# Mutating a minibinder against a Micrococcales sce7726 family protein

The target is an sce7726 family protein from Micrococcales, possibly just one domain of it.

Target sequence: MRDGEIRHALLQQLAADHAHDPDTRVWPELSLCLGEARVDVGVVNGALSGFEIKSARDRLTRLPRQREVYERCLDYVTIVIEERWSPTLASHVPEWWGVIVARQSGSRVMLDDVRPALRNSSVDPLAVAQLLWRDEAAAVVMDRGIRERTSRLTRWDLWDLLVEHLTLDELACTVRNHLRARPVREATALPTPDGAMSRSTAT

Starting binder: FPRRFLRYLARLDRRMERVLRAMRAEGDYGGAYRLNRLESQYYYAYEYARRTGSPYYRELLAEAIRALERFMEEYERRRQ

Predicted starting complex, target first:
């Protein structure tokens, strides 16, 4: 199996699992901790969840760094592994990570939920704040009355202010709201009505 | 640091974010990673120059700023 086939199967499952929830958003390639790592699929709703895909072609050399970054940023982490990796990877992931096993069945990739993820207790407020774009961070700082003006502040100044003035719960909730409000390039490719083109013209 | 310099740094920071967002929108994650590495070097030099007033860290800051500007100018030129 190739990474793209596993990713496609995962995105289809996530779309189906969350079809009833208009507030859930799915983001491919979510950058964390200023790009120190990028999780293959992010999911945002009442929590920030990450799914890391490991196919048979992958090496595990990046996994220790990925683990460190994901632990600082994500409420839940699930590793999605090709069946071949299953016994080896048990020693490389924390017990709080969920596990999904990808199996080839004919021309399809089937996903098997082996264990659920548990909530992370080690989230770092600064790593959470750093998920915000400058405009978003500035808006929160101003809306919360922390500063009257932000035009001379850098992103680092703004993130530090958010960490100083918000609880982790307030900060995480605000961050999730902004992530959900963003234009989502590939994540909005959830199944659309078959063959129907919008009859919209530029009116 | 003088107010004019702080205003310049705020403009630089906005430019860095604009370039980063454009790179991610294009799927240029390698470029985005390189930009974030340069940003980290800049922030490190800025904090230590601010805290200490050291000529060494001020020179590192100047070098980091030049590297950022060069990287972003090259990116923006390629997009024309």

All structures and binding outcomes here are predictions from modelled target–binder complexes, not measurements.

## Trial 1: S40Y

S40, in the binder's second helix, makes no steady contact with the target. What S40Y produces is weaker predicted binding, so the starting design remains the current lead.

The variant has no reliable placement on the target. Tyrosine is much bulkier than serine and may not fit these surroundings, but there are no contacts to confirm that.

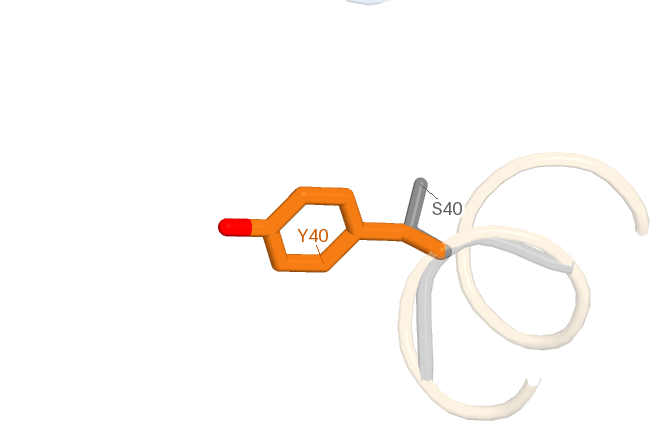
S40Y is overlaid on the earlier pose, with the old side chain gray and the new one orange; target residues, blue in these close-ups, are too distant to appear. Dashes in these pictures mark polar contacts in a single prediction; only those that persist from model to model count as bonds in the text.

## Trial 2: E26R and S40Y

The same tyrosine now comes with E26R, a charge reversal in the binder's first helix. Neither original residue touches the target steadily. The pair is classed as affinity-reducing in the prediction and is dropped.

Again the model cannot place the binder with confidence. The arginine does not rescue the tyrosine, and its own effect cannot be separated here.

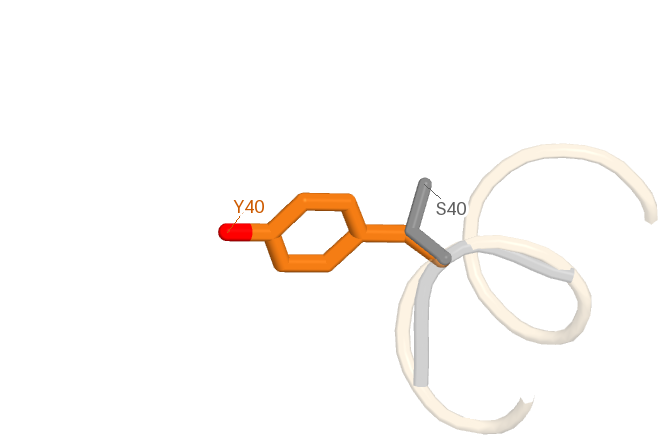
S40Y is shown on the earlier pose, with no target residue near enough to draw.

## Trial 3: A32L

A32, in the second helix, also lacks a steady target contact. Against the target, A32L makes for a worse predicted binder, and the current lead stands.

No dependable pose emerges, so the contacts offer no explanation. Extra hydrophobic surface alone is evidently not enough here.

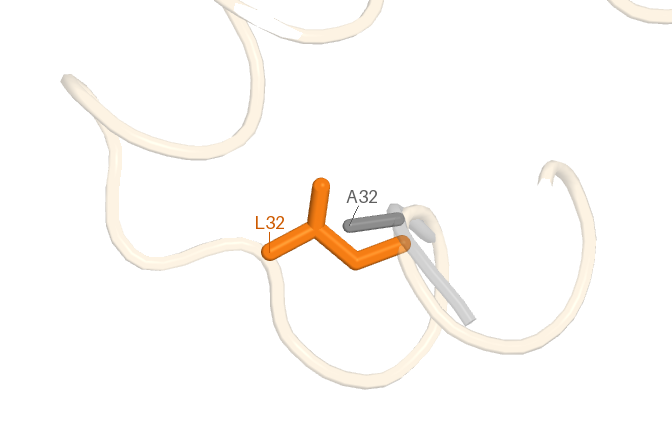
A32L is laid onto the earlier pose, with no target residue within drawing distance.

## Trial 4: L12A

L12 lies in the first helix and has no consistent partner on the target. Following L12A, predicted binding is reduced, and leucine stays.

The variant's pose is uncertain. One possibility is that leucine supports the binder's own fold, so that shortening it disturbs the interface indirectly.

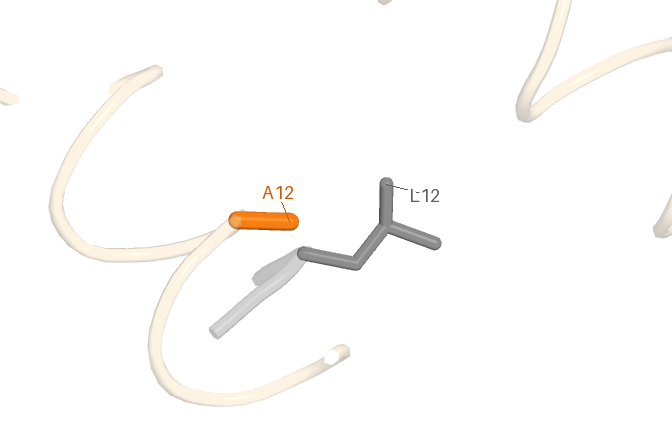
L12A is seen close up, with no target residue nearby.

## Trial 5: A10V, M16Q, A32L and S40Y

In the first helix, A10 rests against target R152 and M16 grazes target R155. A32 and S40 have no steady contacts. What these four mutations produce is tighter predicted binding, and all are carried into a new current lead.

The pose shifts. V10 reaches target L153 as well as R152, while Q16 still only brushes R155. L32 lightly touches target L34. Y40 hydrogen-bonds to target Q130 and lies against W156, using both its hydroxyl and its ring. The binder's unchanged N36 gains a hydrogen bond to the backbone of target C33.

No single mutation can take the credit. A32L and S40Y each lowered predicted binding alone, so their value appears to depend on the accompanying mutations, perhaps through the shifted pose.

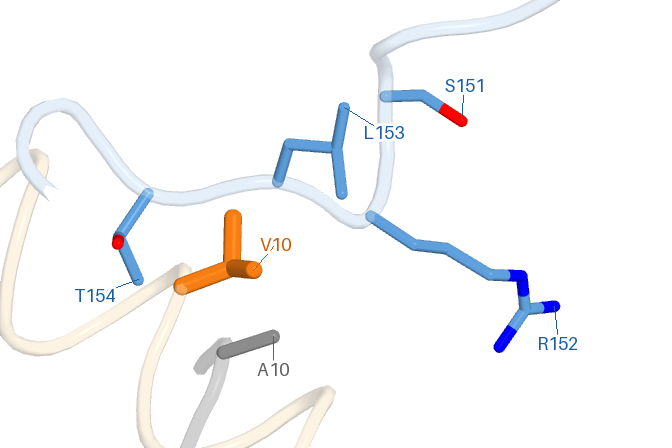
A10V is shown with target S151, R152, L153 and T154.

## Trial 6: E39M

E39, in the second helix, forms a salt bridge with target R155. E39M is classed as strongly affinity-reducing in the prediction, so glutamate is kept.

The model no longer settles on a pose. Methionine is long and flexible like glutamate but uncharged, so the likely cause is the lost pairing with arginine.

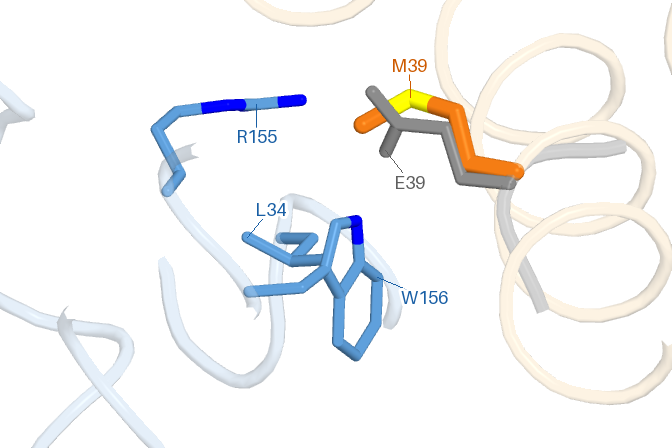
E39M is overlaid on the earlier pose beside target L34, R155 and W156.

## Trial 7: Y43G

Y43, in the second helix, sits against target W156. Against the target, Y43G makes for a far better predicted binder, which becomes the current lead.

G43 scarcely touches W156, but the pose shifts and the first helix gains contacts. Binder L6 meets target R152, L9 meets T154, and V10 meets R134, while binder R14 gives up its packing on R134.

Glycine usually destabilizes a helix, so the benefit probably comes from the space it frees. The tyrosine may have propped the binder away from a better fit. A residue can make a contact and still be in the way.

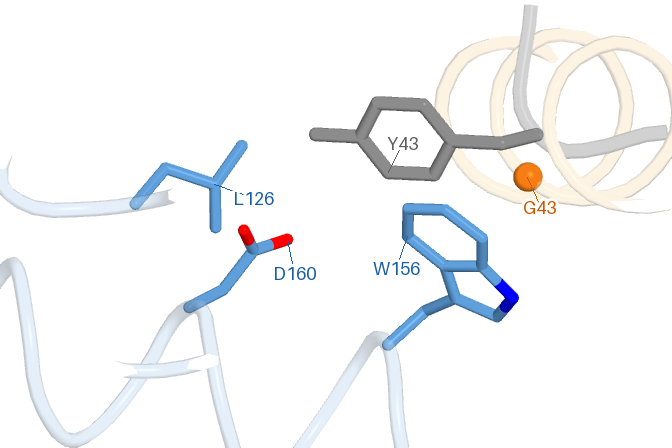
Y43G is shown with target L126, W156 and D160.

## Trial 8: V10Q and Y29K

Binder V10 nestles against target R134 and R152, and binder Y29, in the second helix, lies against target R38. Following V10Q and Y29K, predicted binding is sharply reduced, and neither is kept.

The binder adopts a different pose, with Q10 grazing target R185 and K29 against target P22. Glutamine may be a poor substitute for valine's compact nonpolar surface, and lysine could be repelled by R38. Either or both might be responsible.

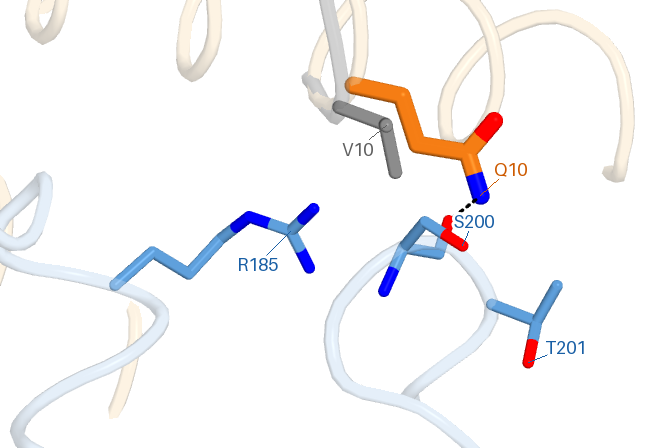
V10Q is shown with the old binder laid onto the new pose, near target R185, S200 and T201.

## Trial 9: V10A

This trial shortens V10, the partner of target R134 and R152, back to the starting alanine. What V10A produces is much weaker predicted binding, so valine stays.

No trustworthy pose remains. This single mutation shows that the current lead depends on valine, probably because its branched side chain fills space against the arginines' aliphatic stems. Alanine would be too short for that, and the glutamine of trial 8 too polar.

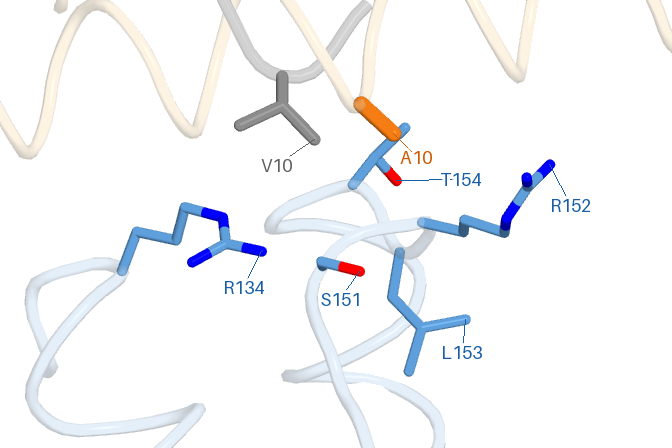
V10A is shown among target R134, S151, R152, L153 and T154.

## Trial 10: N36A and Q80R

Binder N36, in the second helix, hydrogen-bonds to the backbone of target C33 and touches target E36. Q80, at the binder's C-terminus, has no steady contact. The pair is classed as affinity-enhancing in the prediction, and both mutations join the current lead.

A36 gives up the hydrogen bond but fits against target L34, G35 and E36. Binder Y33 gains packing on target E36, and Y40 on target Q130. A small, helix-favoring alanine plausibly lets this helix settle closer to the target's loop. R80 still has no steady contact, which makes N36A the likelier cause, although it is not tested alone.

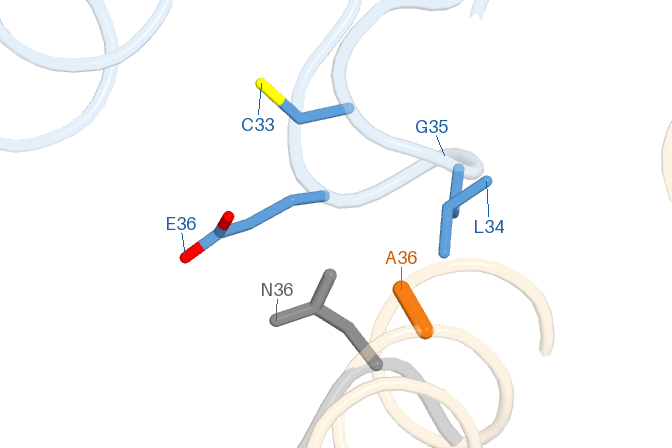
N36A is shown beside target C33, L34, G35 and E36.

## Trial 11: Y40A

Binder Y40 now lies against target C33, L34, Q130 and W156, and hydrogen-bonds to Q130. Against the target, Y40A makes for a far worse predicted binder, and tyrosine is retained.

A40 makes no steady contact. Removing the ring and hydroxyl presumably leaves a gap between the target's loop and W156. The tyrosine that was unfavorable in the starting design is an anchor in this one.

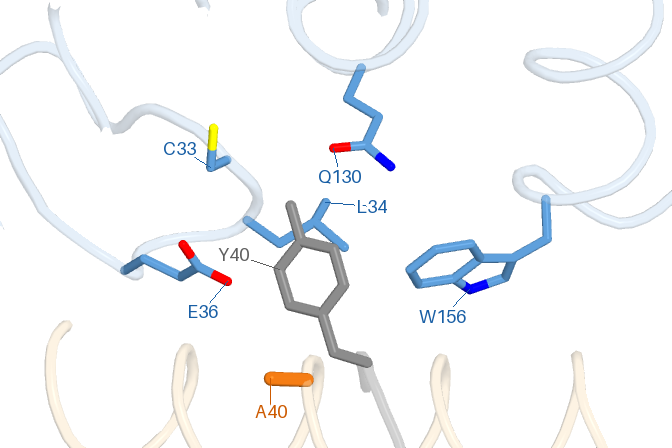
Y40A is shown with target C33, L34, E36, Q130 and W156.

## Trial 12: L20V, A36P, G43F and Y46H

In the first helix, L20 touches target W133. In the second, A36 fits against target L34, G35 and E36, and G43 skims target W156. Y46 contacts target T154, W156 and D157, with a hydrogen bond to D157. Following these four mutations, predicted binding is greatly reduced, and all are discarded.

The model finds no convincing pose, and there are several suspects. Proline disrupts helical hydrogen bonding, phenylalanine restores the bulk removed in trial 7, and valine and histidine may fall short of their predecessors' partners. The trial cannot distinguish among them.

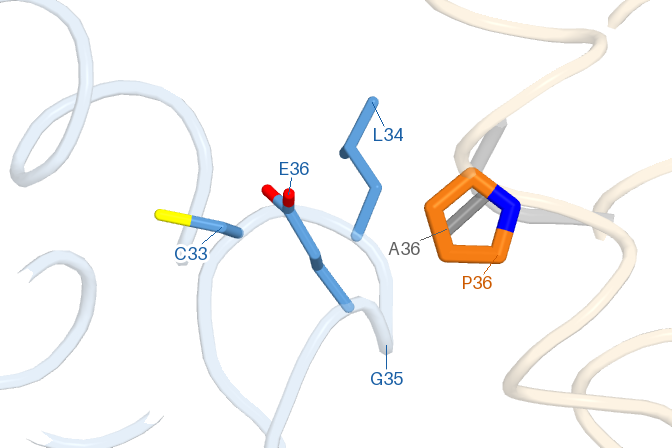
A36P is overlaid on the earlier pose next to target C33, L34, G35 and E36.

## Trial 13: R24D, A36S, Y40H and G43S

R24, in the first helix, lightly touches target S31, W133 and E186. Binder A36 and Y40 both meet the target loop around L34, with Y40 also engaging Q130 and W156. G43 grazes W156. What these mutations produce is much weaker predicted binding, leaving the current lead in place.

D24 brushes target E29 and S31, bringing like charges together. S36 keeps target G35 and E36 but loses L34, and S43 rests on W156. H40 packs against and hydrogen-bonds to target E36 in place of tyrosine's partners, while binder Y33 loses its packing on that glutamate. Given trial 11, losing the tyrosine probably contributes, though the others may too.

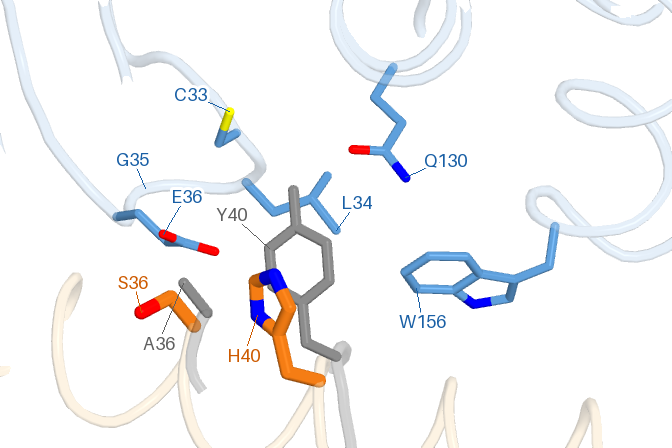
Y40H and A36S are shown with target C33, L34, G35, E36, Q130 and W156.

## Trial 14: D13E, Y33D, E39Q and Y40F

D13, in the first helix, touches target T154 and R155, forming a salt bridge with R155 and a hydrogen bond to its backbone. Binder Y33 touches target E36, E39 pairs with R155, and Y40 sits at Q130 and W156. The set is classed as strongly affinity-reducing in the prediction and is not kept.

The pose shifts. E13 retains the backbone hydrogen bond and reaches target R134, but loses the salt bridge. Q39 only grazes R155 and W156, and F40 has no steady contact. Binder Q16 loses its hydrogen bond to R155, and binder E17 comes near the like-charged target D135.

D33 gains a salt bridge with target R38, but that does not compensate. The weakened network around R155 and the loss of tyrosine's contacts are plausible causes, in line with trials 6 and 11.

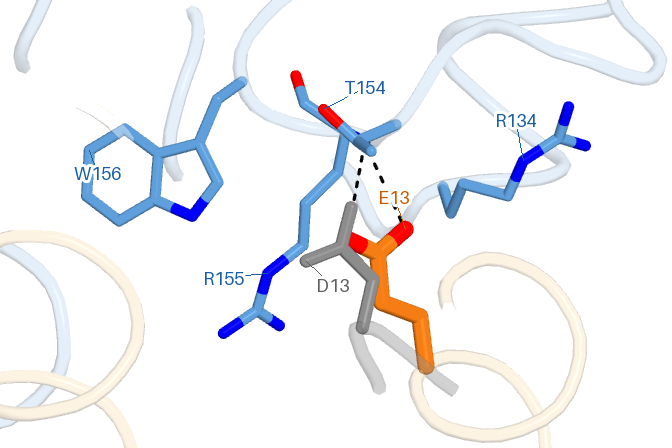
D13E is shown with target R134, T154, R155 and W156.

## Trial 15: E26R

E26 has no steady target contact in the current lead. Against the target, E26R makes for an essentially unchanged binder in the prediction, so glutamate stays.

R26 finds no steady partner either, which probably explains why reversing the charge matters so little.

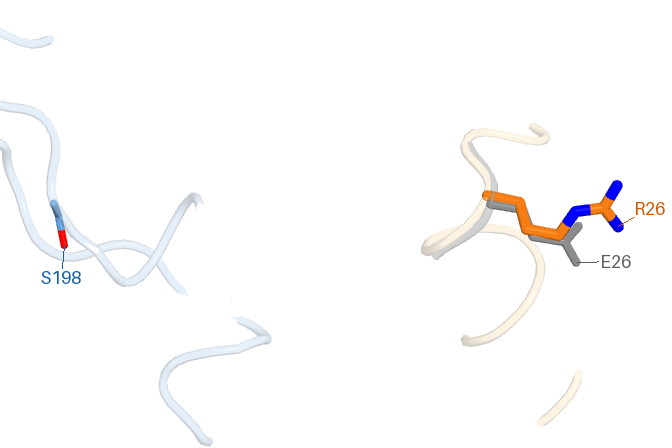
E26R is shown with target S198.

## The resulting design

The best design overall comes from trial 10 and carries A10V, M16Q, A32L, N36A, S40Y, Y43G and Q80R. Its modelled interface is confident, and its predicted binding is far better than that of the starting design.

Final binder: FPRRFLRYLVRLDRRQERVLRAMRAEGDYGGLYRLARLEYQYGYAYEYARRTGSPYYRELLAEAIRALERFMEEYERRRR

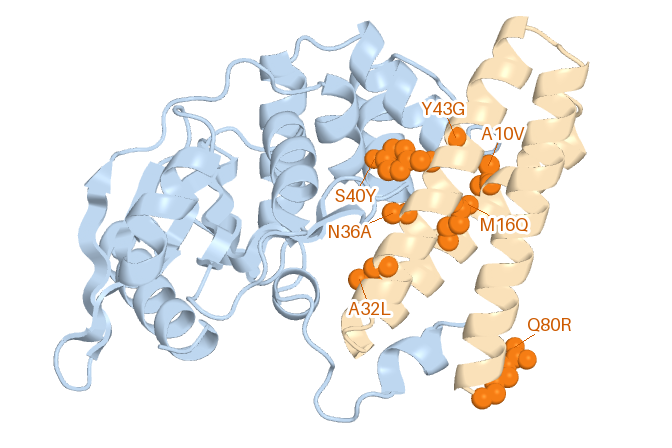
The whole final complex has the target in pale blue, the binder in pale orange, and side chains that differ from the start as orange spheres.

## What this target wants from a binder

The predictions favor acidic side chains around target R155, supplied by binder D13 and E39, with the clearest evidence for E39. They favor a compact, branched hydrophobic residue at binder position 10, against target R134 and R152. They also favor tyrosine at position 40, packed against target L34 and W156 and hydrogen-bonded to Q130, provided the surrounding residues accommodate it.

Small residues appear to matter as well. Glycine at binder position 43 seems to leave room beside target W156, and alanine at 36 probably suits the close approach to target L34 and G35.

Other modelled contacts support the interface but are not tested individually. Binder E17, L20 and R21 cover target W133, Y29 lies against R38, Y46 engages W156 and D157, and R50 pairs with D157 and D160.

The predictions argue against removing the charge at binder position 39, shrinking 10, 12 or 40, and restoring a large ring at 43. Proline at 36 is a risk on chemical grounds. Above all, they favor side chains that let both helices fit the target together, even at the cost of an individual contact.